# Substitutions in a nanobody against Cas6

The target is the CRISPR-associated endoribonuclease Cas6 from Faecalibacterium.

Target sequence: MIQQLQLVLAPPTGVRVPQAWAYRLYGWLMAQLPADVGDALHLQGEHPIAHFLHFSPEKQALIWTVNLLDETVRQSVSPLLTSVKEIPLHESPLPVTEVRVSPAVSAVELIRFGRSYGESRAKLVFLSPCAFKQSGRYAIFPQETLLLQSLTAHWNAAFPEYALTDDDALLALQQGLHIVDYNLRTTRYPLKETRIPSFQGSVTVEAHLAPPLLELWNALLSFAPYGGVGIKTTLGMGGAVCSIGRTGAP

Starting nanobody, numbered sequentially along the chain: QVQLVETGGGLVQPGGSLRLSCTASGYTLSGSYANWVRQAPGKGLEWLSGINGDGSKTYYVDSVKGRFTISRDNAKNTLYLQMNSLQPDDTAVYFCARAEGDNTYPFIFIYWGQGTQVTVSS

All structures and binding effects here are computed predictions rather than laboratory measurements.

## D102->I + F107->M + Y111->T

Q: Is this variant predicted to bind less or more avidly than the starting design?

A: Far less avidly. In the starting binder's CDR3 loop, F107 nestles among target V105, E109, L110, F113 and Y226, Y111 meets target K59, and D102 grazes target S243. The variant cannot be placed reliably, and no substitution can be blamed alone.

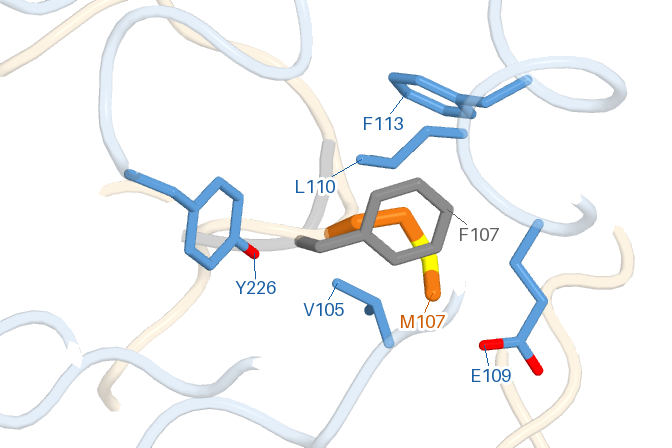
F107->M, old side chain gray and new orange, with target V105, L110, F113 and Y226 in blue. Throughout, dashed lines are the polar contacts of just the one model drawn; the text follows the consensus of the predictions, so the two can differ.

## E100->D

Q: Does E100->D weaken or strengthen the binder's predicted grip?

A: Neither; it is essentially unchanged, so E100 stays. The shorter acid keeps the salt bridge to target R100 and trades a hydrogen bond to target S56 for a bridge to K59, changes that may cancel.

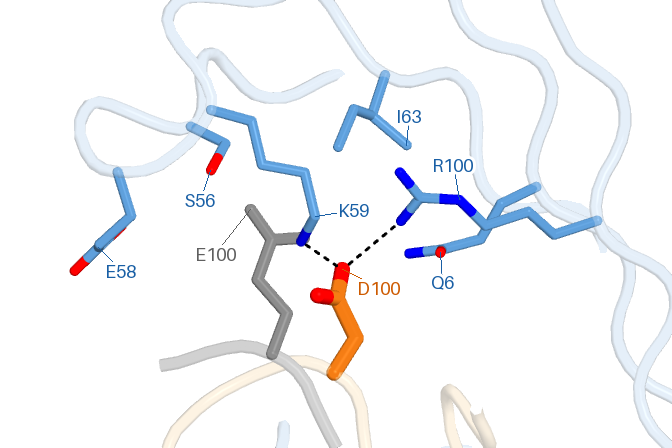
E100->D beside target S56, E58, K59 and R100.

## F107->N

Q: For predicted binding, is F107->N an upgrade or a downgrade?

A: A downgrade. No dependable pose emerges, but a small polar amide is probably a poor replacement for a ring against the largely hydrophobic patch around target L110 and F113.

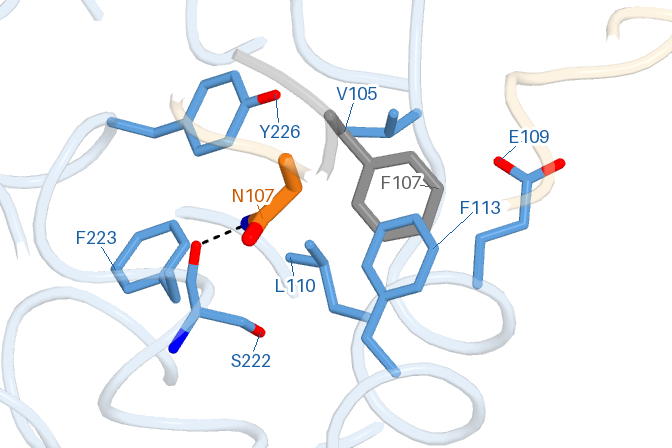
F107->N with target V105, L110, F113 and Y226.

## I110->A

Q: Should the I110->A variant bind less or more avidly than the running best?

A: More avidly, by prediction, and it becomes the running best. Isoleucine only brushes target Q6, K59 and R100; alanine brushes just R100. Binder T104 gains hydrogen bonds to the backbone of target C242 and I244, so trimming bulk may let CDR3 settle.

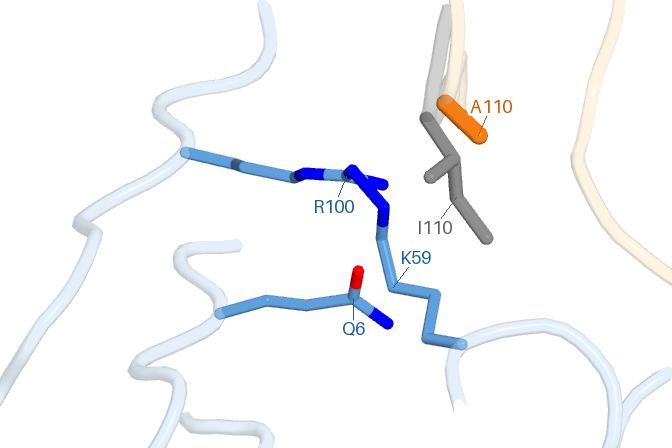
I110->A near target Q6, K59 and R100.

## I108->G

Q: Could you tell me whether I108->G weakens or strengthens the modelled grip?

A: Neither, and I108 stays. Glycine gives up most of the packing against target Q4, P225 and Y226, but binder F109 gains contacts with target Q4 and T65, perhaps compensating.

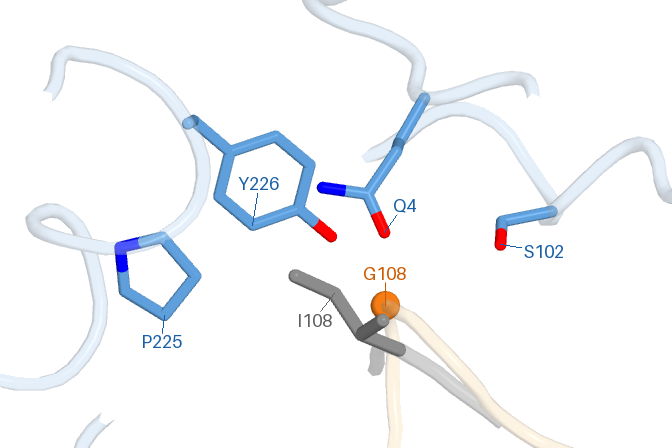
I108->G with target Q4, P225 and Y226.

## Y33->H

Q: Is Y33->H an upgrade or a downgrade for computed binding?

A: An upgrade, carried forward with A110. Both rings at this CDR1 position lie against target Y117, but histidine also hydrogen-bonds to it. That may explain the gain, along with a new bond from binder N52 to the backbone of target R246.

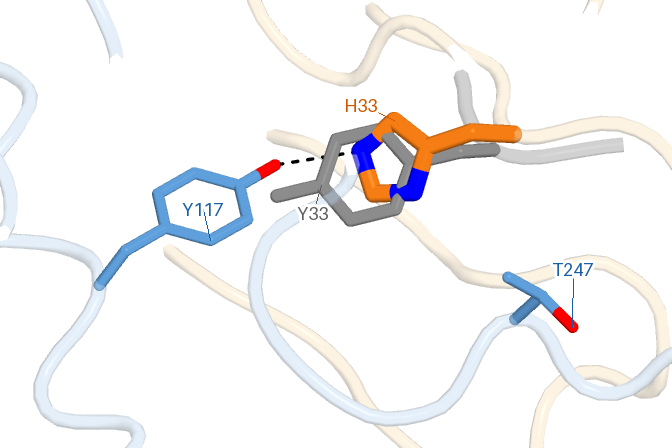
Y33->H beside target Y117 and T247.

## H33->F + N103->S + Y105->N

Q: Is this variant expected to bind less or more avidly than the running best?

A: Less avidly. Binder F33 cannot keep the hydrogen bond to target Y117, and S103 lets go of target V241. Binder N105 bonds to the backbone of target S222 but forfeits tyrosine's packing against target L110, F113 and Y226. Any of these losses could contribute.

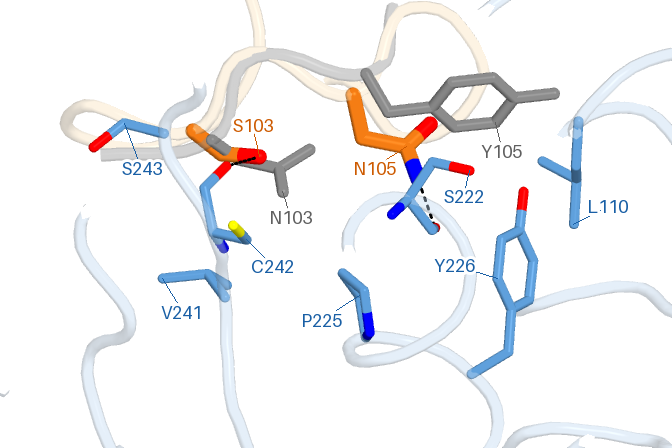
Y105->N and N103->S with target L110, S222, Y226 and V241.

## Y59->V + G101->F + D102->S

Q: Do these substitutions weaken or strengthen the predicted grip?

A: They weaken it greatly. In CDR2, V59 retains target Y117 but loses E119. Binder S102 drops a backbone bond to target S243. Binder F101 reaches target H54, L127 and V241, yet the pose shifts, so new contacts may come at the expense of existing ones.

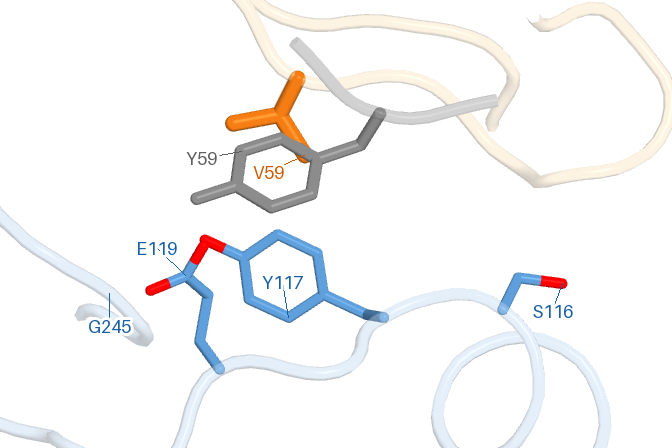
Y59->V near target S116, Y117 and E119.

## G101->K + D102->Y + F107->M

Q: For modelled binding, is this variant an upgrade or a downgrade?

A: A large downgrade. Binder K101 finds no stable partner, and Y102 exchanges the backbone bond to target S243 for contact with V241. Binder M107 keeps target V105 but loses S102 and P103. The salt bridge from binder R98 to target E58 also disappears.

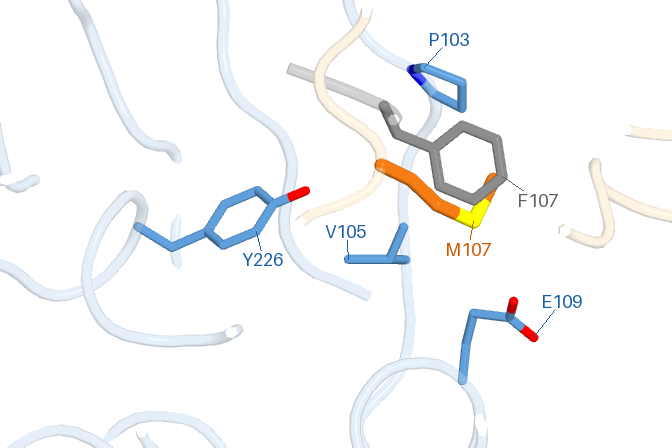
F107->M with target P103, V105, E109 and Y226.

## E100->D + T104->S + I108->T

Q: Do the predictions have this variant binding less or more avidly?

A: More avidly, and all three substitutions join the running best. Binder D100 keeps the bridge to target R100, S104 keeps the bonds to target C242 and I244, and T108 still meets target Q4, P225 and Y226. The pose shifts, bringing binder Y59 against target I244 and binder V61 against target S116. Smaller side chains may seat better together, though none earns individual credit.

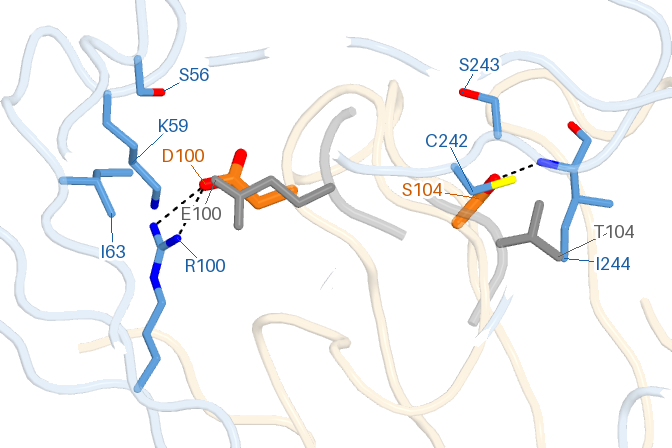
T104->S and E100->D with target R100, C242 and I244.

## N103->D + Y105->F + P106->L

Q: Does this combination weaken or strengthen the computed grip?

A: It weakens it sharply. Binder Y105 lies among target F113, Y117, L221, S222 and C242 through I244, whereas F105, in a shifted pose, only skims C242. Binder D103 loses target V241, while L106 still meets target F113. The missing hydroxyl is only one possible cause.

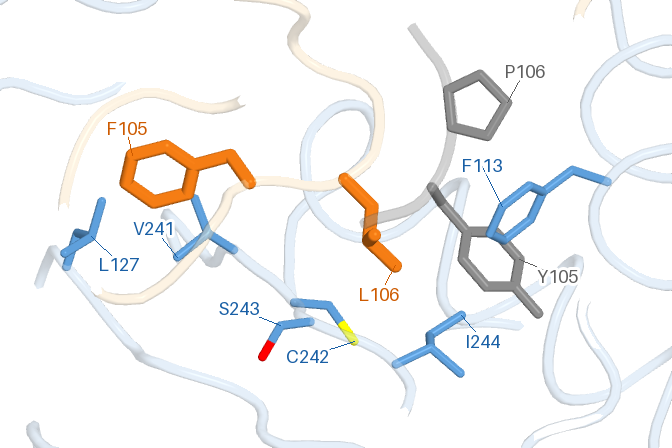
Y105->F and P106->L, the old binder overlaid on the new pose, with target F113, C242 and I244.

## D100->E + Y105->K + F109->W

Q: Is this variant a predicted upgrade or downgrade for binding?

A: A steep downgrade. Without a trustworthy pose, the new contacts are unknown. Glutamate at binder position 100 is tolerated earlier, so suspicion falls on lysine's charge in tyrosine's largely hydrophobic site, or on added bulk at binder 109, whose backbone had bonded to target S102.

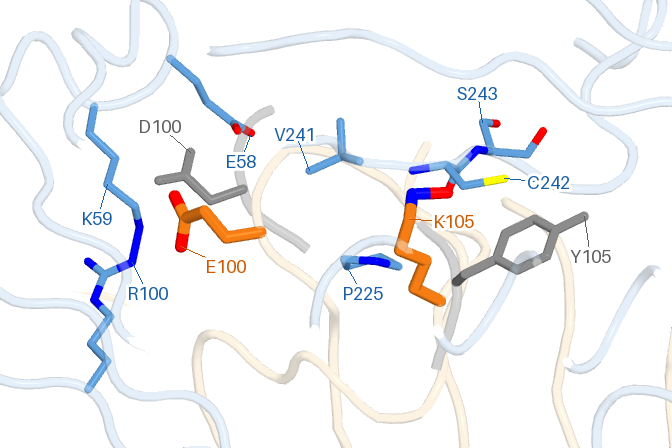
Y105->K and D100->E with target E58, R100, P225 and C242.

## D102->E + T108->F + A110->D

Q: Would you expect this variant to bind less or more avidly?

A: Far less avidly, by prediction. Binder E102 loses its hold on target V125 and S243, while F108 keeps threonine's partners. Binder D110 hardly reaches target R100 despite their opposite charges, and binder D100 loses its bridge to that arginine as the pose shifts.

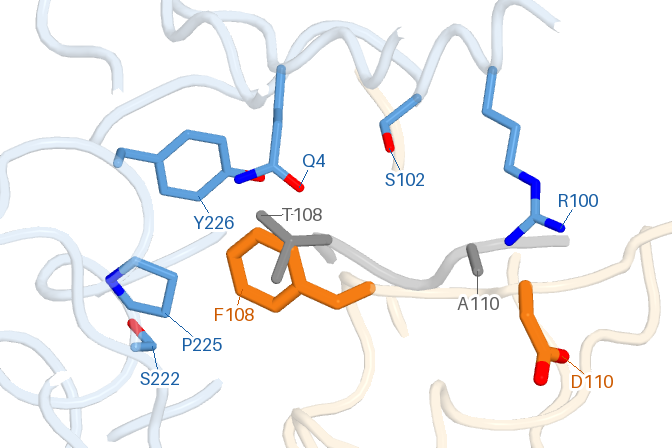
T108->F and A110->D with target Q4, R100, P225 and Y226.

## S104->M

Q: Does S104->M weaken or strengthen the expected grip?

A: It weakens it greatly. Serine hydrogen-bonds to the backbone of target C242 and I244; methionine loses both bonds and rests against target Y117 instead. A long side chain without a hydroxyl probably disrupts the close pairing that serine and threonine both allow.

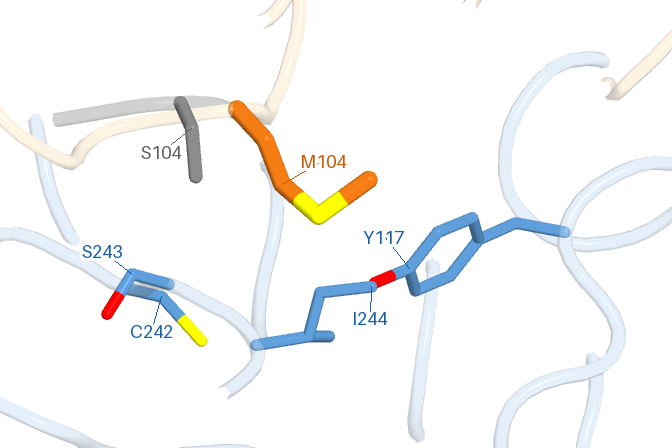
S104->M with target Y117, C242 and I244.

## D100->E + T108->N + Y111->L

Q: For computed binding, is this variant an upgrade or a downgrade?

A: A large downgrade. Binder Y111 hydrogen-bonds to target K59, E98 and R100, a charged patch that leucine's side chain cannot engage in that way. The pose shifts, binder E100 lacks the bridge to target R100, and binder N108 retains only target P225.

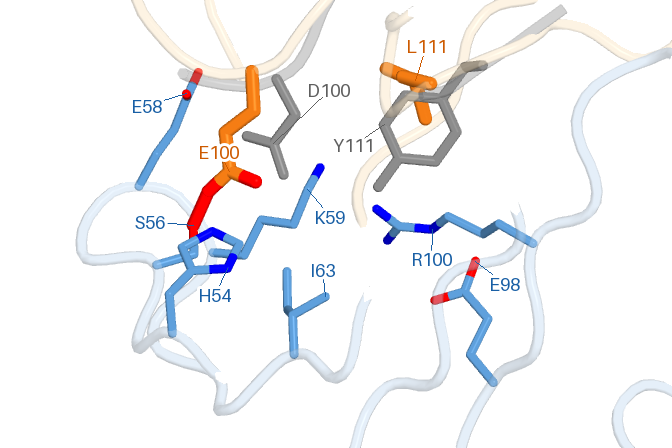
D100->E and Y111->L with target K59, E98 and R100.

## N103->W + Y105->N + T108->Q

Q: Is this variant predicted to bind less or more avidly than the running best?

A: Far less avidly. Binder W103 covers more of the target, and Q108 bonds to the backbone of target C242. However, binder N105 loses much of tyrosine's packing, and S104 loses its backbone bond to target C242 in the shifted pose. These losses plausibly outweigh the gains.

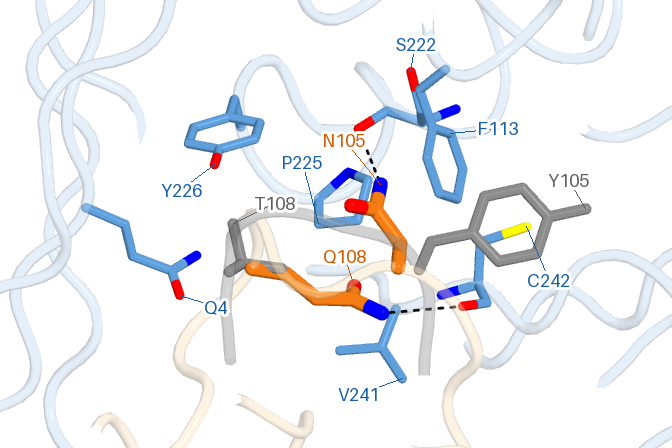
Y105->N and T108->Q with target F113, S222, P225 and C242.

## What this target wants from a binder

The best design carries Y33->H + E100->D + T104->S + I108->T + I110->A and is predicted to bind far better than the start.

Final sequence: QVQLVETGGGLVQPGGSLRLSCTASGYTLSGSHANWVRQAPGKGLEWLSGINGDGSKTYYVDSVKGRFTISRDNAKNTLYLQMNSLQPDDTAVYFCARADGDNSYPFTFAYWGQGTQVTVSS

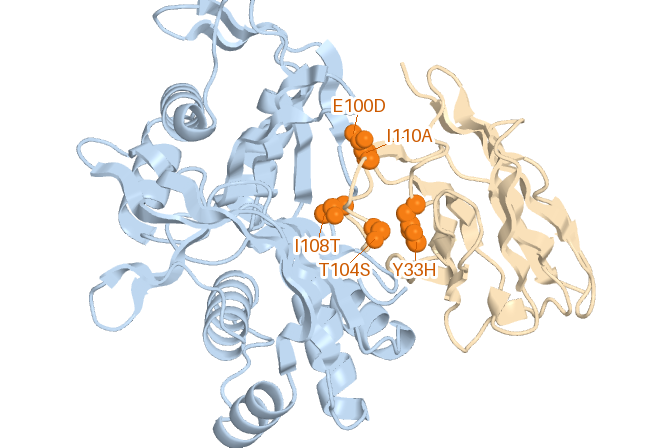
The final complex, target pale blue and binder pale orange, with side chains that differ from the start as orange spheres.

The predictions favor an interface carried by CDR3. Binder Y105 and F107 cover the hydrophobic surface around target L110, F113 and Y117, while a small hydroxyl residue at binder 104 pairs with the backbone of target C242 and I244. Near target R100, they favor an acid at binder 100, a small residue at 110 and a hydrogen-bonding tyrosine at 111.

Outside CDR3, binder W47 and Y59 add aromatic contact with target Y117. Histidine is preferred to tyrosine at binder 33, although its hydrogen bond is absent from the final pose.

Single substitutions argue against asparagine at binder 107 and methionine at 104, whereas 108 tolerates even glycine. Replacing binder D102, Y105 or Y111 also looks risky, though that evidence comes only from combined substitutions.